Researcher: Which surface of this cyanobacterial DUF1980 domain-containing protein does the minibinder cover?

The target sequence is MHKSLQLLQEVTKRVTGIALTEKPAIDIWQYAEPAHEEPNPYKRNILQWRRLISSVKDPLETFPGEPVDLIGFVQQTKSPEQFILARHIIRCCLADTVPLGLPVYTPHAATFTPNSWLRIQGYFAVQNIQAKATLAIIPKKIKSISQPKKRYINGVF

The starting binder is QRYDYPFRLRIAPDGRVRAAAVVRRTPSDRPNRASVEVEGLPENTRVFARISEDGRTLLVETITPRSIYMQRIRIPEEALRLQ

Modelled complex:
């Protein structure tokens, strides 16, 4: 007894078919606190930027010119003109952490000490890195900082 | 006790959450998890959710090119008993 479009039905007189139907649910919207809005892209962290960049159809067309103000630690690459500014992300628990980052383009990238912490203010641009068009941060200001108290980024605020 | 919580959310075109429901929950061997089904997800918008450490609050973050919205929604006792 299956009908098209009843993929979600749990109970229905038309049978538990393929058709989408309402499942029993408890509305919790009445318990919502006022939302906090942060419209300023300068407030985005590395994880938020990577998620946004990966979701957009044409990121190399969409994000050049967007300003950033980021903190992270240095990861060196094989390219002397870039390093990765990274953070550790906690996904579900402390044992489930991964480093994620964004490329920073500068002709002196190799001079930055691995694992040192930086604050970088700049903007996105497309750069050819090792003959590949890359959306990278062009730094306008780089400041050495101490490791922040919040070393990790939660997967959701 | 640990559970997976399938939430159903409605997201407005501007990226704000406008509705939320707990559909049902199932026992899990992992900490309280939020999985979400989103109605009408706007273009260039990402939605992420988790349950707070005490298991009592759904935390939803929507990321748009223009803004980030952070929404807290308390999970009432009847939703904690839904199965």
């Amino acid at each position: 007894m299956h009908k098209s479009l009843q993929l979600l039905q749990e109970v229905t007189k038309r049978v538990t078919g393929i058709a989408l139907t309402e499942k029993p649910a408890i509305d919790i919207w009445q318990y919502a606190e006022p939302a906090h809005e942060e419209p300023n892209p300068y407030k985005r962290n590395i994880l938020q930027w990577r998620r946004l960049i990966s979701s957009v159809k044409d990121p190399l067309e969409t994000f050049p010119g967007e300003p950033v103000d980021l903190i992270g630690f240095v990861q060196q690459t094989k390219s002397p003109e870039q390093f990765i500014l990274a953070r550790h992300i906690i996904r579900c628990c402390l044992a489930d952490t991964v480093p994620l980052g964004l490329p920073v383009y500068t002709p002196h990238a190799a001079t930055f000490t691995p694992n040192s912490w930086l604050r970088i203010q700049g903007y996105f641009a497309v750069q050819n890195i090792q003959a590949k068009a890359t959306l990278a941060i062009i730094p306008k200001k780089i400041k050495s900082i101490s490791q922040p108290k919040k070393r990790y980024i939660n997967g959701v605020f | 006790q640990r559970y997976d919580y399938p939430f159903r959310l409605r997201i407005a075109p501007d990226g704000r959450v406008r509705a939320a429901a707990v559909v049902r929950r199932t026992p899990s061997d992992r900490p309280n998890r939020a999985s979400v089904e989103v109605e009408g997800l706007p273009e260039n918008t990402r939605v992420f959710a988790r349950i707070s450490e005490d298991g009592r609050t759904l935390l939803v973050e929507t990321i748009t090119p223009r803004s980030i919205y952070m929404q807290r929604i308390r999970i009432p006792e009847e939703a904690l008993r839904l199965q």

Modeller: It covers a long, mostly loop-like stretch from K23 to P39, a helix carrying Q48, R51 and L52, and the terminal V156 and F157. Binder strands 2 and 6 hydrogen-bond to that stretch, while strands 4 and 5 face the helix and terminus. Every structure and outcome here is a computed prediction, with no laboratory measurement behind it.

Researcher: What does R72N do in binder strand 6?

Modeller: The mutant is a far poorer predicted binder. R72 pairs its backbone with target E33 and lies against E33 and F157. With asparagine, no reliable pose emerges, so the long, positive side chain probably matters beside that acid and ring.

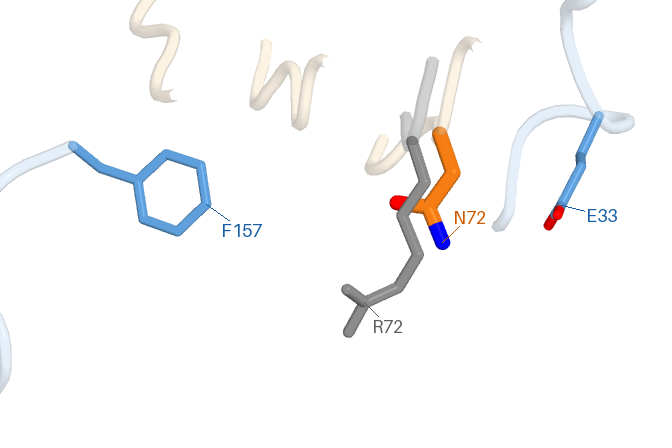
R72N is shown near target E33 and F157, with the old side chain gray, the new one orange and target residues blue. These views use one predicted model apiece and draw its polar contacts as dashes; the text counts only contacts that most of the models share.

Researcher: And A19G with M70V?

Modeller: That pair makes a much poorer predicted binder. Binder position 19 only grazes target W29 either way. V70 keeps methionine's backbone bond to target H36 and its contact with F157, but stops packing against H36, and the pose shifts. Valine may be too short, though glycine could also loosen strand 2.

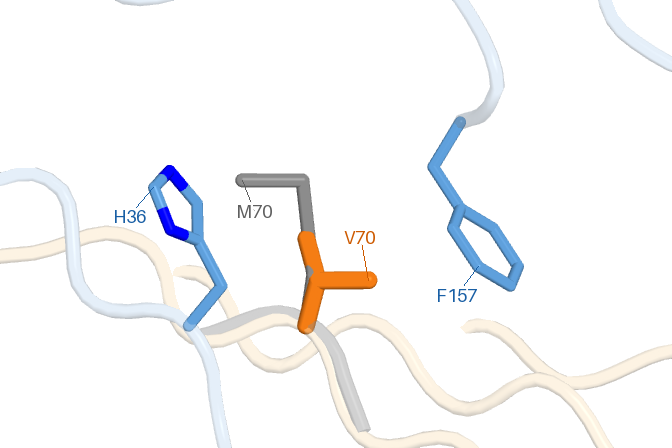
M70V is shown with target H36 and F157, the old binder overlaid on the new pose.

Researcher: What about R18H and F48N together?

Modeller: The result is a far poorer predicted binder, with no dependable pose. In the baseline, binder R18 makes a backbone hydrogen bond to target W29, and F48 rests against target R51. Asparagine lacks a broad ring to lay against arginine, but either mutation could be responsible.

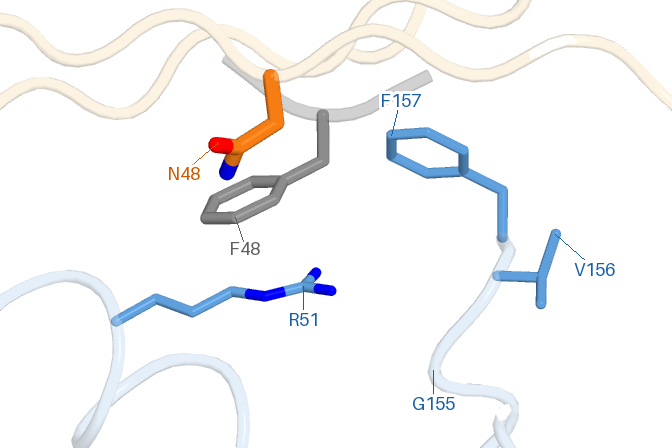
F48N is shown beside target R51, G155, V156 and F157.

Researcher: How do R46Y and R74K fare?

Modeller: They give a poorer predicted binder. Binder R46, on strand 4, hydrogen-bonds to target S54 and the R51 backbone, whereas tyrosine only packs against R51 and S55. K74 keeps the backbone bond to target Y31 but loses arginine's packing there. The pose shifts, and the two effects cannot be separated.

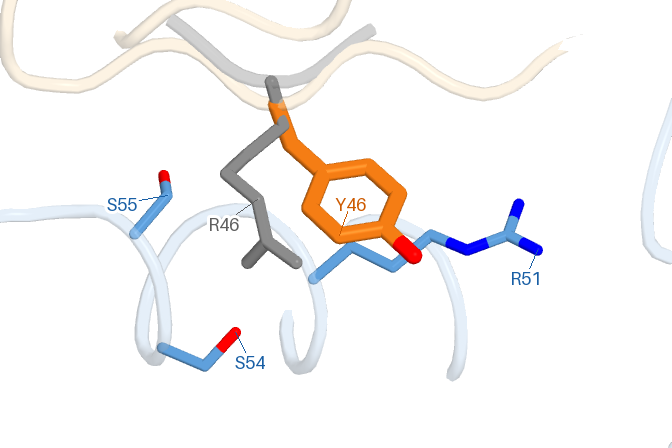
R46Y is shown with target R51, S54 and S55.

Researcher: What does R18M do alone?

Modeller: This mutant is a much poorer predicted binder. The backbone bond to target W29 survives, so local contacts do not explain it. Farther off, binder R50 loses its hydrogen bond to target V156, and R72 leaves F157.

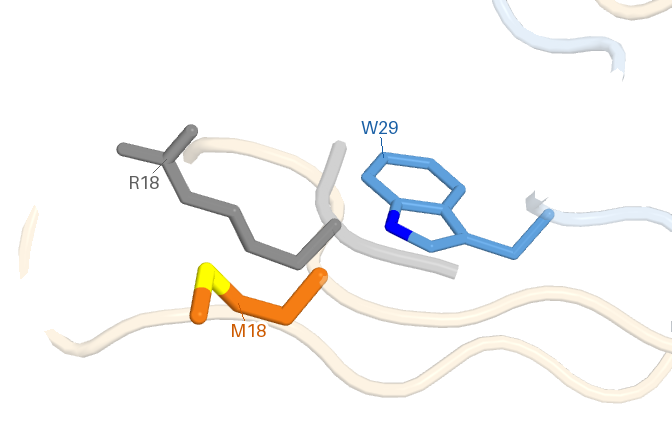
R18M is shown next to target W29.

Researcher: What happens with V23L and E61D?

Modeller: We get a far poorer predicted binder. Binder position 23 trades target K23 for A25 as the pose shifts. E61, on strand 5, hydrogen-bonds to target Q48 and touches F157, while D61 holds no lasting contact. Aspartate keeps the charge but may lack the reach, although V23L could contribute.

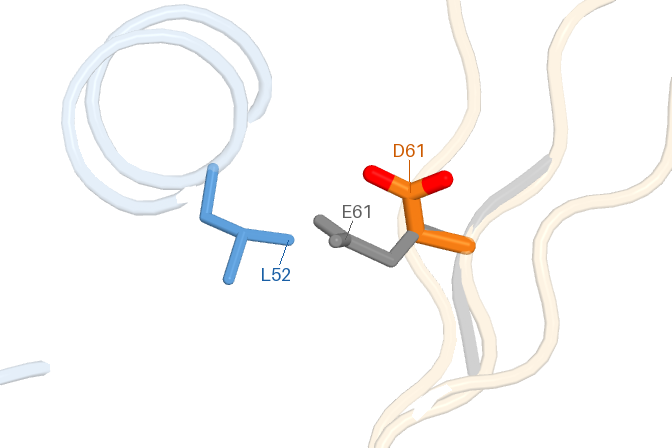
E61D is shown near target L52, the old binder overlaid on the new pose.

Researcher: And V60S, also on strand 5?

Modeller: It too is a much poorer predicted binder. Valine only brushes target V156 and F157, and serine only F157. Yet binder M70 and R72 both come off F157, despite new contacts elsewhere. Valine suits strands well, so it may support the sheet that positions them.

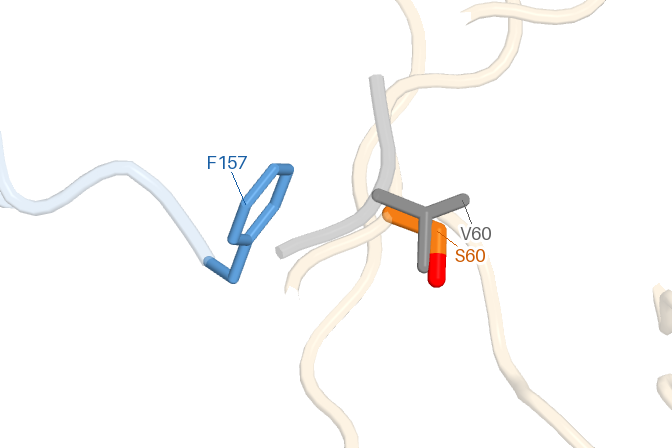
V60S is shown with target F157.

Researcher: How about S67D?

Modeller: Aspartate there makes a far poorer predicted binder. Binder S67 hydrogen-bonds to target E37 and the E38 backbone and nestles against P39. D67 instead forms a salt bridge with target R50 in a different pose. Repulsion from the glutamates plausibly disfavors the original arrangement.

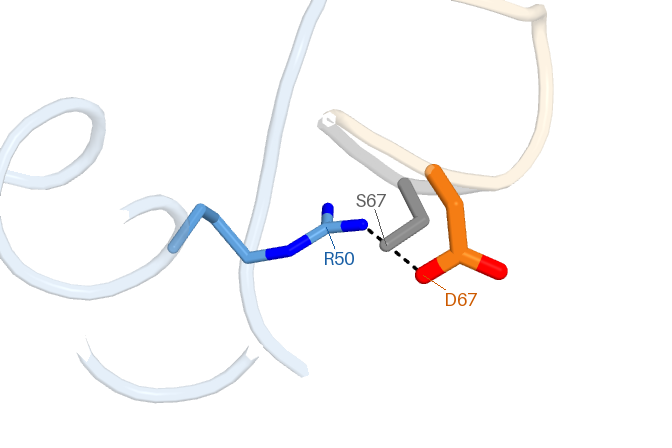
S67D is shown with target R50, the old binder overlaid on the new pose.

Researcher: What comes of T64Q with I68R?

Modeller: A far poorer predicted binder comes of it, without a trustworthy pose. Binder T64 hardly meets the target, but I68 pairs with the backbone of target E38 and packs against R44 and Q48. Arginine could be repelled by R44, though neither mutation is isolated.

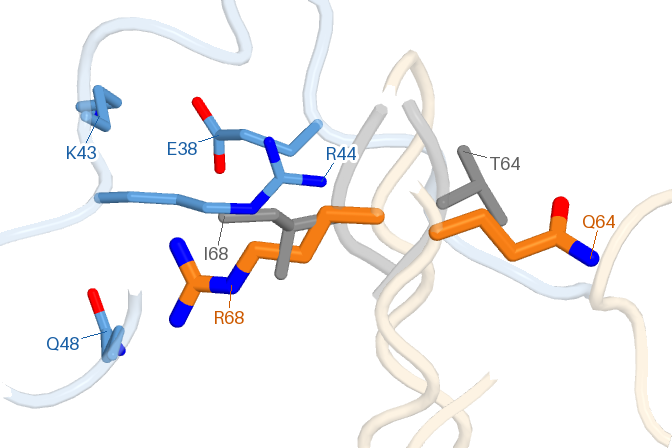
I68R and T64Q are shown with target E38, K43, R44 and Q48.

Researcher: What about F7S in strand 1?

Modeller: That is a much poorer predicted binder. Binder F7 covers target I28, and serine makes no persistent contact. The pose shifts, and strand 2 loses backbone bonds to target I28 and W29, suggesting that the hydrophobic ring helps hold this stretch in place.

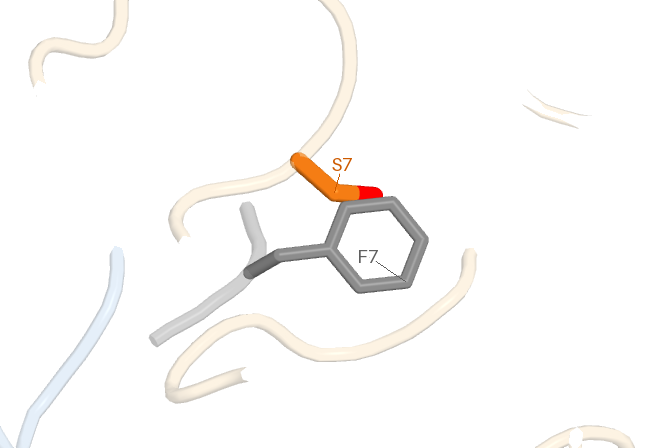
F7S is shown with the old binder overlaid on the new pose and no target residue near enough to draw.

Researcher: And V22I with M70R?

Modeller: Together they yield a far poorer predicted binder. Binder I22 retains valine's contacts and adds packing on target I26. R70 keeps the backbone bond to target H36 and still touches F157, but no longer packs against H36. That makes position 70 the likelier cause, without proving it.

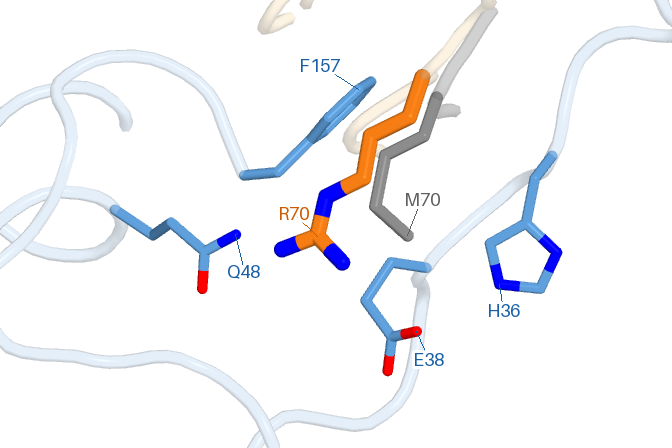
M70R is shown among target H36, E38, Q48 and F157.

Researcher: How do R46F and A79L turn out?

Modeller: This mutant is a better predicted binder and becomes the baseline. Binder F46 gives up arginine's hydrogen bonds and simply rests on target R51. L79, in the binder's helix, touches target I26 as alanine does, while neighbors E78 and L82 lose that contact. Binder R24 now meets target K23, and N44 bonds to the K57 backbone. Leucine may cover I26 better, or removing a positive charge near R51 may help; neither gets sole credit.

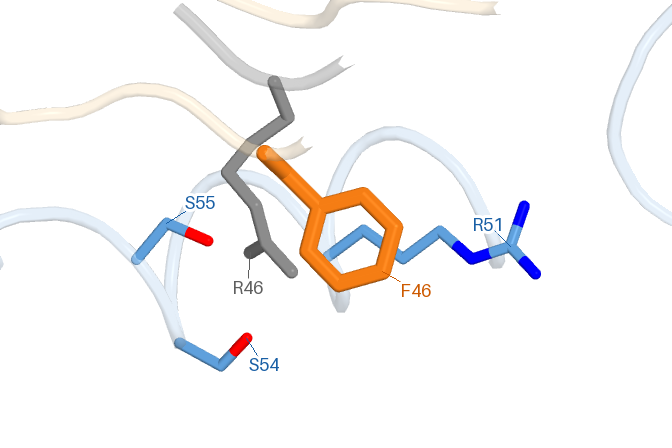
R46F is shown with target R51, S54 and S55.

Researcher: On that baseline, what do R24I and I73F do?

Modeller: They leave a far poorer predicted binder with no convincing pose. Binder R24 lies against target K23, and I73 fits among target I28, W29, Y31 and A32. A rigid ring may overcrowd that hydrophobic nook, though losing R24 could also matter.

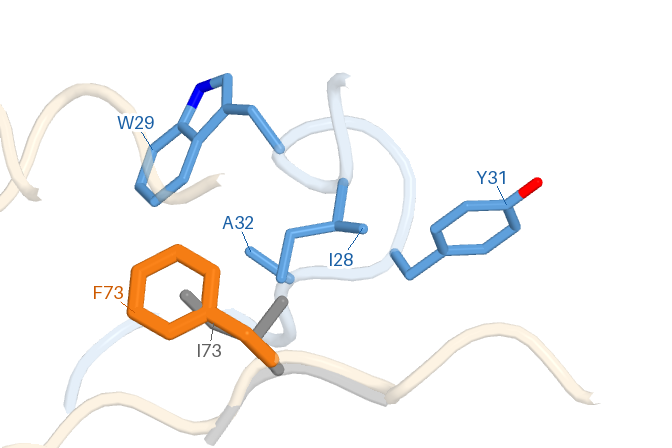
I73F is shown with target I28, W29, Y31 and A32, the mutant overlaid on the earlier design's pose.

Researcher: What about V17F, in the loop before strand 2?

Modeller: It is a much poorer predicted binder. Both side chains touch target W29, but with phenylalanine the pose shifts. Binder R16 loses its salt bridge to target E37, and strand 2 loses backbone bonds to I28 and W29. The added bulk probably pries them apart.

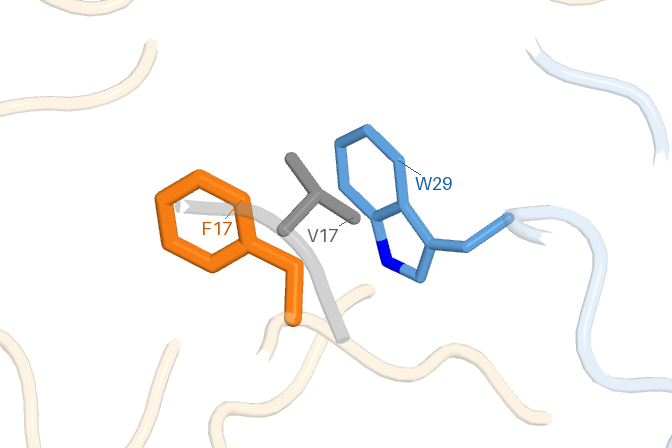
V17F is shown with target W29, the old binder overlaid on the new pose.

Researcher: And F7Y with E61R?

Modeller: This combination is a far poorer predicted binder and has no reliable pose. Baseline E61 hydrogen-bonds to target Q48 and forms a salt bridge with R51, so reversing its charge probably brings repulsion. Tyrosine's hydroxyl may also be unwelcome where F7 meets target I28.

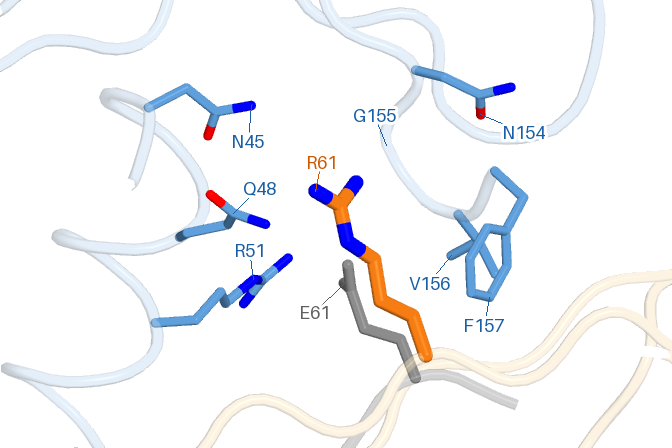
E61R is shown with target N45, Q48, R51, N154, G155, V156 and F157.

Researcher: What does M70R do by itself?

Modeller: Alone, it still makes a much poorer predicted binder. Packing against target H36 disappears again, and binder E61 loses its salt bridge to target R51. Since valine also loses H36, methionine's long, uncharged side chain seems suited to the space between H36 and F157.

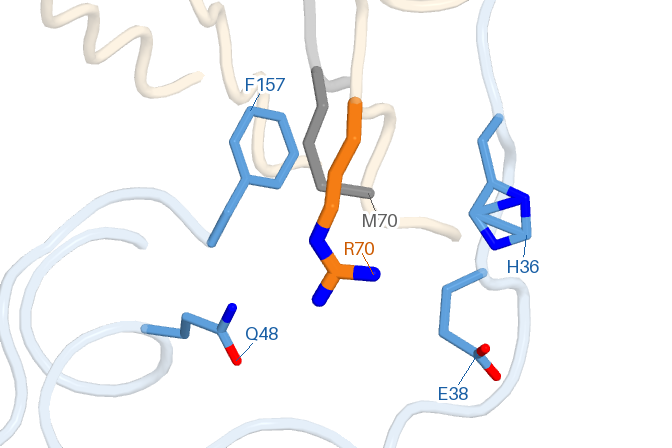
M70R is shown with target H36, E38, Q48 and F157.

Researcher: What happens with F46A?

Modeller: Alanine gives a better predicted binder, and the mutation is kept. Binder F46 packs on target R51, whereas A46 only skims R51 and S55. Binder F48 also leaves target V156, and R72 loses a salt bridge to E33, so the contacts do not explain the gain. A large side chain appears unnecessary at 46.

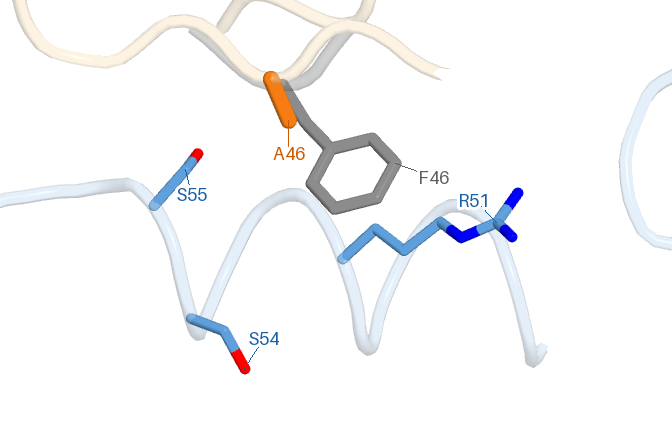
F46A is shown with target R51, S54 and S55.

Researcher: Which design comes out best overall?

Modeller: The one carrying R46A and A79L relative to the start. It is a far better predicted binder than the starting design, with a confidently modelled interface.

Its sequence is QRYDYPFRLRIAPDGRVRAAAVVRRTPSDRPNRASVEVEGLPENTAVFARISEDGRTLLVETITPRSIYMQRIRIPEELLRLQ

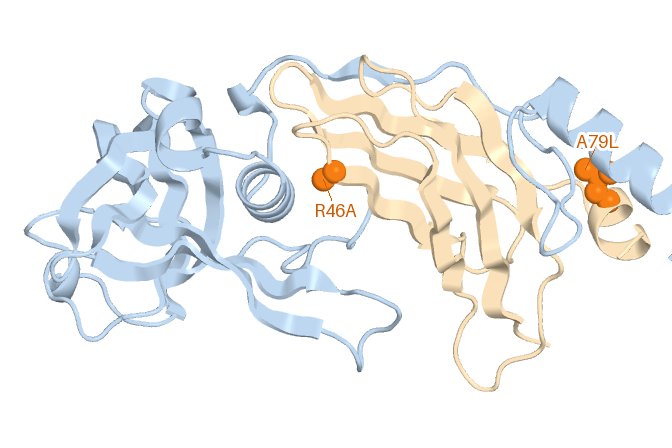
The final complex is shown with the target pale blue, the binder pale orange and side chains differing from the start as orange spheres.

Researcher: So what does this target want from a binder?

Modeller: The predictions favor backbone pairing from binder A20 and V22 to target I26, I28 and W29, and from I68, M70, R72 and R74 along target Y31 to E38. They favor well-fitted hydrophobic side chains around it: F7 on target I28, compact V17 on W29, and M70 between H36 and F157. Binder S67 suits the acidic patch, R72 suits target E33 and F157, and R18 and V60 seem to help indirectly. Alanine is preferred over phenylalanine at 46.

Evidence from paired mutations is weaker, but supports binder E61 facing target Q48 and R51, isoleucine at 68 and 73, and leucine at 79 over target I26. The predictions argue against an acid at binder position 67, extra bulk at 17, serine at 7 or 60, and arginine at 70, and probably also at 61 or 68.